The nanobody in this run covered a patch of helices and loops on a KTSC domain-containing protein from Weissella, where acidic side chains lie beside leucines and aromatic rings. All structures and outcomes here were computed, with nothing measured by experiment.

Target: MEWIPVVSSNLNAIYYDAADSTIYINFKNGTAYAYPNTSIELFNDLLSAPSKGQFHHLYIKHLPYRRIS

Starting nanobody: QVQLVESGGGLVQAGGSLRLSCAASGNSFRRGLVGWYRQTPGSQRELVATINLYVANNAGNTNYVDSVKGRFTISGDNAKNTVYLQMSSLKPEDTAVYYCNLEKLDLRTGEPYDYWGQGTQVTVSS

Backbone model:
């Protein structure tokens, strides 16, 4: 998994797997989550968001997820 | 500028149904989190249901408070730029002013901002 490091108070790195249509988020507290059935458009918007923590809170946090670490 | 207009409220007997509509003008609901809220006199507005229009194809794009689960359904129609709240099995305690809210992030600051509609009265008689 090739994580993309980000500048954020809460997020450490993010990744998109196009084969699985899944956003992966690694948080600074050491946890990581997979959000299936998400688009590359949503991922690119997260990647470019001025506040990735606010973007995750508003648009991603409540989506179905799997904890992966 | 986005304007939100609710409609579909009214008087209905307990056990009945209503469909509320929230239509946006100026800008679309695209990339928005749209919510229905309700308020009784003397209380703060409380959340009823949300739809996350960023992820229209994700089955988890809607959320409901426990008191309305199984009775209310939120949905969107992108072609009409409209969000609906289908209310069934209505109870007197559902009586309130219902408001539509559109929340987005400011593209420059990343801070949330929102728009509210004027509200529509729903009255459920026993």
């Amino acid at each position: 998994m090739e994580w993309i490091p980000v500048v954020s108070s809460n997020l450490n790195a993010i990744y998109y797997d196009a084969a699985d249509s899944t956003i992966y988020i690694n948080f600074k507290n050491g946890t990581a989550y997979a959000y299936p059935n998400t688009s590359i458009e949503l991922f690119n918007d997260l990647l470019s968001a001025p506040s990735k923590g606010q973007f995750h809170h508003l648009y991603i946090k409540h989506l179905p997820y799997r904890r992966i670490s | 500028q986005v304007q939100l207009v609710e409609s579909g409220g009214g008087l209905v007997q307990a056990g009945g149904s209503l469909r509320l509509s929230c239509a946006a003008s100026g800008n679309s609901f695209r990339r928005g989190l749209v919510g229905w809220y309700r308020q009784t006199p003397g209380s703060q507005r409380e959340l009823v249901a949300t739809i996350n229009l960023y992820v229209a194809n994700n089955a988890g794009n809607t959320n409901y408070v426990d008191s309305v689960k199984g009775r209310f359904t939120i949905s969107g129609d992108n072609a009409k730029n409209t969000v609906y709240l289908q209310m069934s099995s209505l109870k007197p305690e559902d009586t309130a002013v219902y408001y539509c809210n559109l929340e987005k992030l400011d593209l420059r600051t990343g801070e949330p901002y929102d728009y509210w509609g004027q509200g529509t009265q729903v009255t459920v008689s026993s």

Numbering runs sequentially along each chain, without an antibody scheme. At the start, the binder's CDR1 loop reached target Glu41 and Asp45, while CDR2 and CDR3 lay against hydrophobic residues including target Phe55 and Tyr59. Each trial mutated the current lead, the best design so far, and was compared with it.

## Trial 1: Val55Leu + Glu103Lys + Thr109Ser

Binder Val55 packed against target Leu42 and Leu63, Glu103 rested on target Leu58, and Thr109 grazed target Pro50. The modelled interface improved, making this the current lead. Leu55 touched target Thr38 and Leu63, the other two kept their partners, and binder Arg31 gained packing against target Glu41. Leucine's reach or lysine's charge may suit this acidic, partly oily surface, but neither was tested alone.

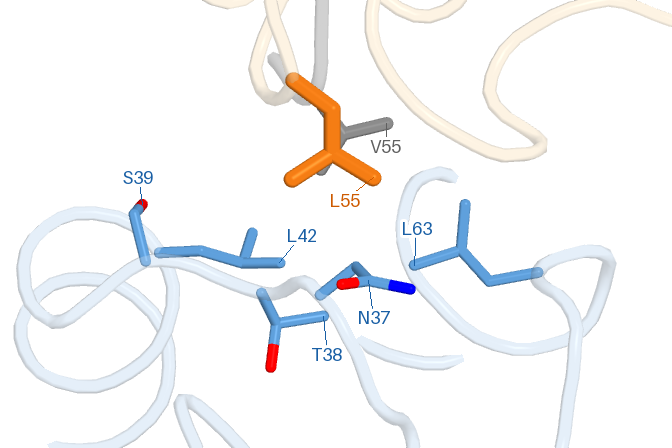
Val55Leu near target Thr38, Leu42 and Leu63, with the old side chain gray, the new one orange and target residues blue. Throughout, dashed lines are the polar contacts of just the one model drawn; the text counts only contacts that most of the models share.

## Trial 2: Lys103Phe

Binder Lys103 lay against target Leu58. Phenylalanine was computed to be strongly unfavorable, leaving no reliable binding pose. Glutamate and lysine had both fitted, so the site may need a flexible chain with a polar tip.

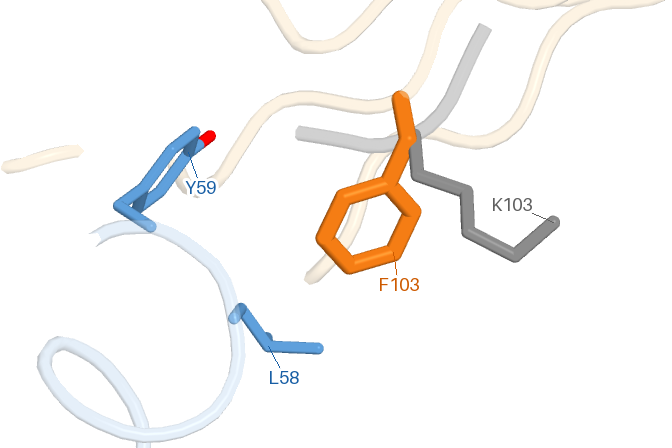
Lys103Phe beside target Leu58 and Tyr59.

## Trial 3: Arg31Gly + Ser109Thr

Binder Arg31 formed salt bridges with target Glu41 and Asp45 and a backbone hydrogen bond to target Tyr59; Ser109 brushed target Pro50. The modelled interface deteriorated badly, and the nanobody could not be placed with confidence. Losing arginine's charge is the likelier cause, since the starting design had accommodated Thr109.

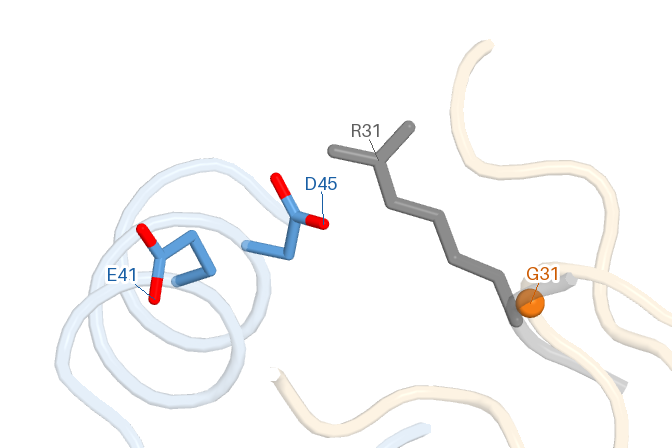
Arg31Gly with target Glu41 and Asp45.

## Trial 4: Gly32Ala + Tyr54Phe + Gly110Thr

Binder Tyr54 packed against target Leu42, Asp45, Phe55 and Tyr59 and hydrogen-bonded to Asp45. Gly32 skimmed target Tyr59, and Gly110 target Pro50 and Gln54. Together the mutations were expected to hurt severely, and no dependable pose emerged. Phenylalanine lacks tyrosine's hydrogen-bonding hydroxyl, but replacing either glycine could also have strained a loop.

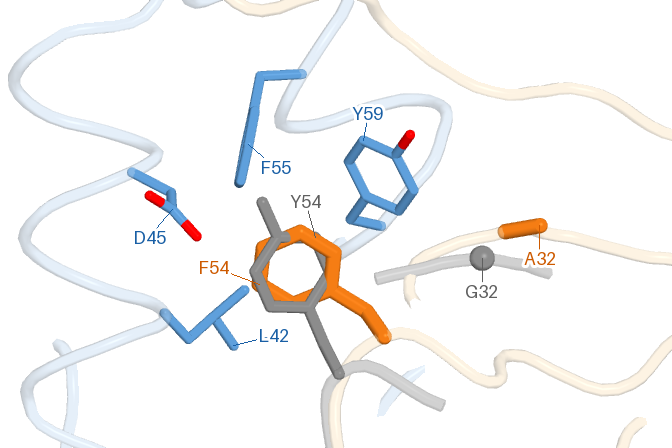
Tyr54Phe and Gly32Ala with target Leu42, Asp45, Phe55 and Tyr59.

## Trial 5: Gly32Ala + Leu55Tyr

Binder Gly32 lay at the edge of target Tyr59, and Leu55 against target Thr38 and Leu63. This pair was computed to be unfavorable. Ala32 remained marginal, Tyr55 packed against target Leu42 and Leu63, and target Glu41 lost its salt bridge with binder Arg30 and its packing with Arg31. Either mutation may have nudged CDR1 away.

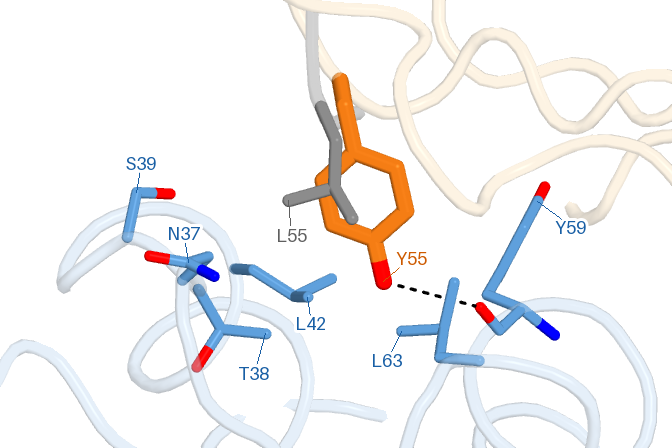
Leu55Tyr among target Thr38, Leu42, Tyr59 and Leu63.

## Trial 6: Leu55Phe

Binder Leu55, still against target Thr38 and Leu63, was changed alone. The modelled interface deteriorated sharply, with no trustworthy pose. A rigid ring probably fits here less well than an aliphatic chain, though the contacts do not explain why tyrosine had retained a pose.

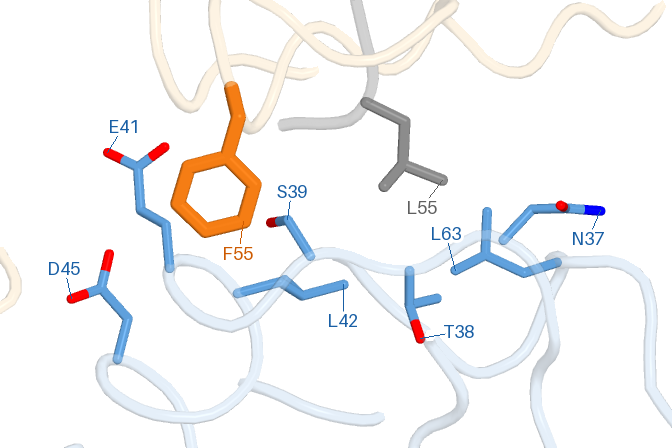
Leu55Phe laid onto the earlier design's pose, near target Thr38, Leu42 and Leu63.

## Trial 7: Leu105Val

Binder Leu105 nestled among target Gln54, Phe55, Leu58 and Tyr59, with a backbone hydrogen bond to Tyr59. Valine was expected to hurt considerably. It kept that bond and the packing against Leu58 and Tyr59 but lost Gln54 and Phe55, probably being too short to fill the hollow.

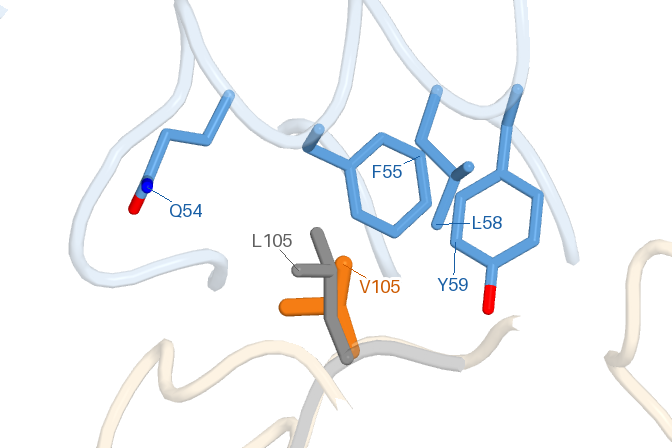
Leu105Val with target Gln54, Phe55, Leu58 and Tyr59.

## Trial 8: Ala56Leu + Arg108Val

Binder Ala56 had no consistent target contact, and Arg108 only grazed target Pro50. The combination was computed to be favorable and became the current lead. Neither new side chain gained a partner, but binder Leu55 added packing against target Leu42, and binder Asn58 against target Asn37. One or both mutations may have helped CDR2 settle.

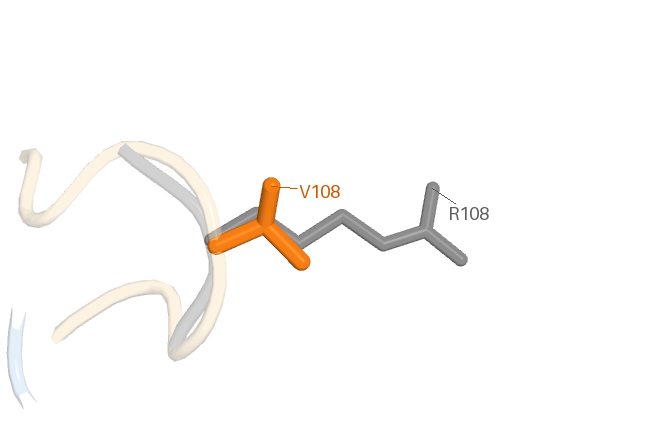
Arg108Val, with no target residue close enough to draw.

## Trial 9: Arg30Glu

In this lead, binder Arg30 made only glancing contact with target Glu41. Reversing its charge was expected to hurt. Glu30 sat close to Glu41, and the two negative charges presumably repelled each other.

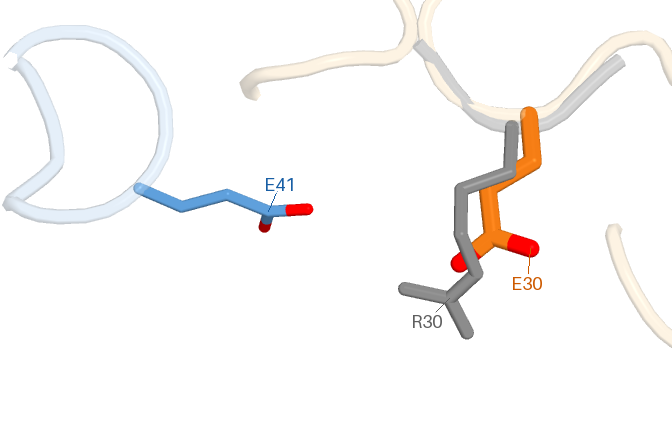
Arg30Glu beside target Glu41.

## Trial 10: Gly110Ile

Binder Gly110 lightly touched target Pro50 and Gln54. With isoleucine, the modelled interface deteriorated so far that no convincing pose remained. Threonine here had also been part of a heavy loss, suggesting that the loop needs glycine's small size or backbone freedom.

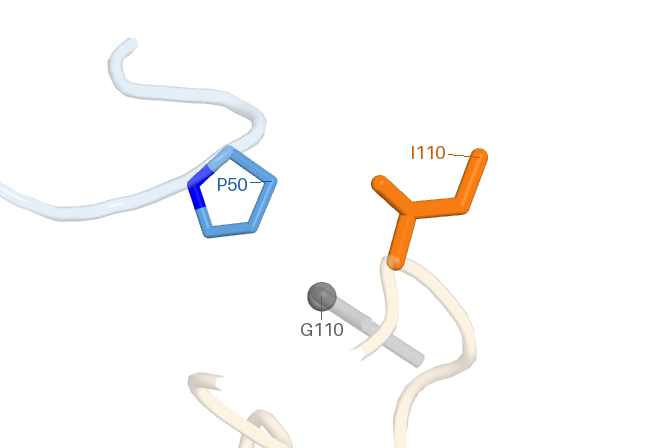
Gly110Ile near target Pro50.

## Trial 11: Gly32Thr

Binder Gly32 still only skimmed target Tyr59. Threonine was expected to help, and this design became the current lead. The contact stayed just as light, so it does not explain the gain. It does suggest that losing glycine was not itself the problem in the Ala32 variants.

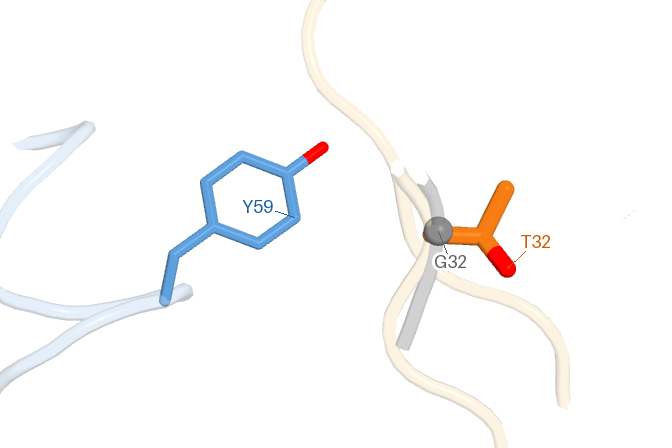
Gly32Thr beside target Tyr59.

## Trial 12: Leu107Ile

Binder Leu107 packed against target Asp45. Its isomer was computed to be highly unfavorable. Ile107 left Asp45 and merely brushed target Pro50, while binder Tyr54 lost packing against target Glu41. Branching nearer the backbone probably cost the side chain its reach.

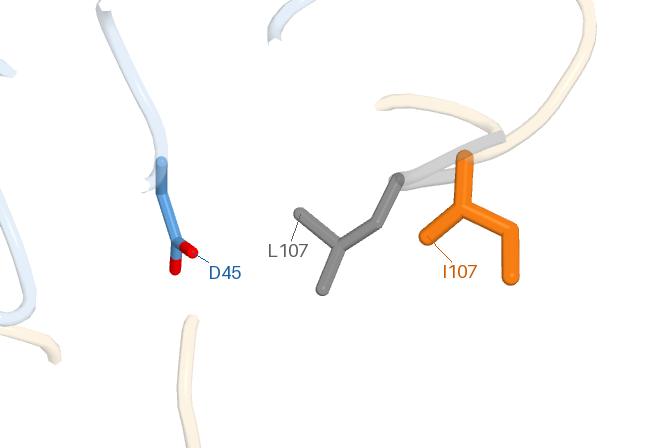
Leu107Ile with target Asp45.

## Trial 13: Arg30Leu + Leu105Gly

Binder Arg30 now formed a salt bridge with target Glu41, and Leu105 lay among target Gln54, Phe55, Leu58 and Tyr59. The modelled interface deteriorated drastically, leaving the pose uncertain. Both substitutions could have contributed, although the valine result suggests that emptying position 105 might be enough.

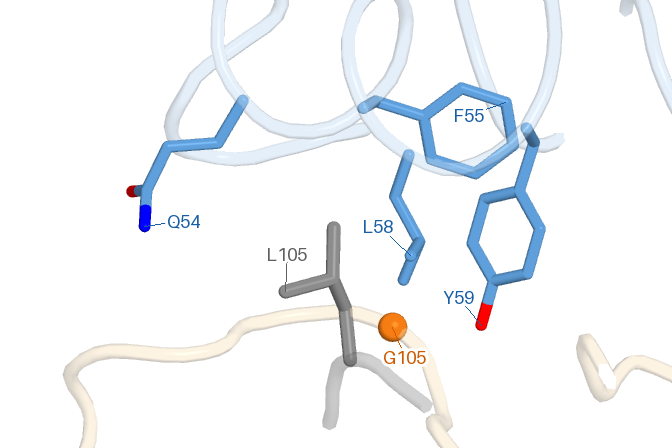
Leu105Gly laid onto the earlier design's pose, with target Gln54, Phe55, Leu58 and Tyr59.

## Trial 14: Val34Met

Binder Val34 made no lasting contact with the target. Methionine was computed to be favorable and joined the current lead. It made no steady contact either, so any benefit was presumably indirect, perhaps through packing within the nanobody.

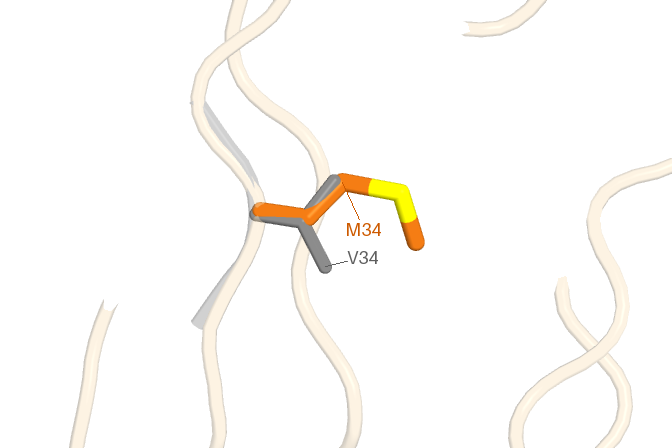
Val34Met, with no target residue near enough to show.

## Trial 15: Leu105Phe

Binder Leu105 again started against target Gln54, Phe55, Leu58 and Tyr59. The modelled interface deteriorated with phenylalanine. The ring kept the backbone hydrogen bond and added target Ala49, Pro50 and Ser51, but lost Leu58. Binder Asn52 gained a hydrogen bond to target His62, and Leu107 gained packing against target Ala49 and Phe55. Leucine's fit apparently mattered more than this wider spread.

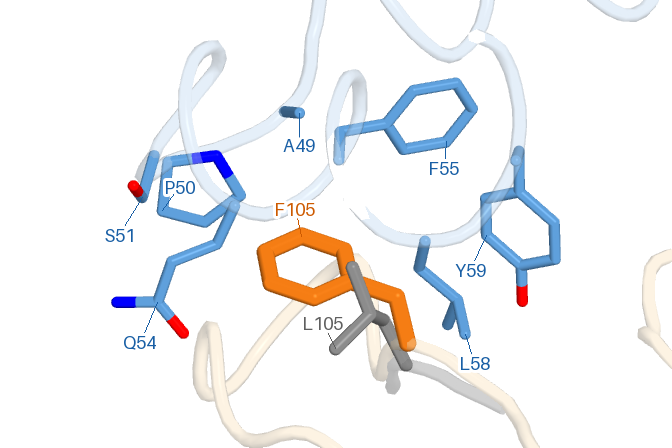
Leu105Phe among target Ala49, Pro50, Ser51, Gln54, Phe55, Leu58 and Tyr59.

## Trial 16: Ser109Ile

Binder Ser109 grazed target Pro50. Isoleucine was expected to hurt. It touched Pro50 just as faintly, and binder Leu107 gained packing against target Phe55, so the contacts leave the loss unexplained.

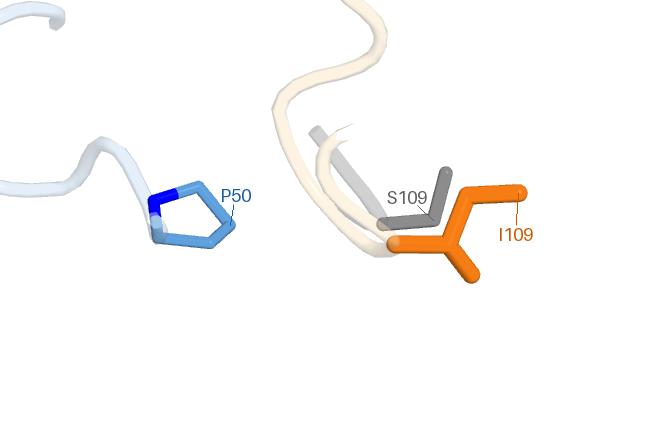
Ser109Ile near target Pro50.

## What this target wants

The best design came from trial 14 and carried Gly32Thr + Val34Met + Val55Leu + Ala56Leu + Glu103Lys + Arg108Val + Thr109Ser. Its interface was confidently predicted and computed to be far better than the starting one.

Final nanobody: QVQLVESGGGLVQAGGSLRLSCAASGNSFRRTLMGWYRQTPGSQRELVATINLYLLNNAGNTNYVDSVKGRFTISGDNAKNTVYLQMSSLKPEDTAVYYCNLKKLDLVSGEPYDYWGQGTQVTVSS

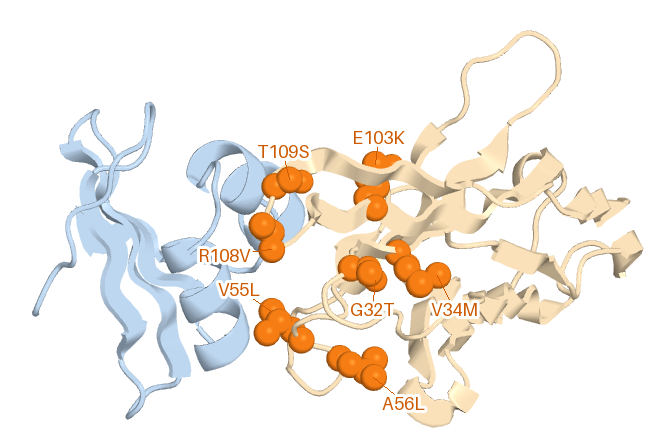
The final complex, with the target pale blue, the binder pale orange and side chains that differ from the start as orange spheres.

The predictions favor positive charge facing target Glu41 and Asp45, supplied by binder Arg30 and Arg31. Beside them, binder Tyr54 offers a ring for the hydrophobic patch and a hydroxyl for Asp45. They also favor leucine at three binder positions: 105 against target Gln54, Phe55, Leu58 and Tyr59; 107 against target Asp45; and 55 against target Thr38, Ser39, Leu42 and Leu63. Binder Leu33 and Lys103 cover target Leu58, while Asn52, Asn58 and Asn63 hydrogen-bond to the target's backbone.

Predicted gains also came away from the main contacts, with binder Thr32 and Met34. The predictions argue against an acid at binder position 30, rings at 55 or 103, a smaller or aromatic residue at 105, and isoleucine at 107, 109 or 110.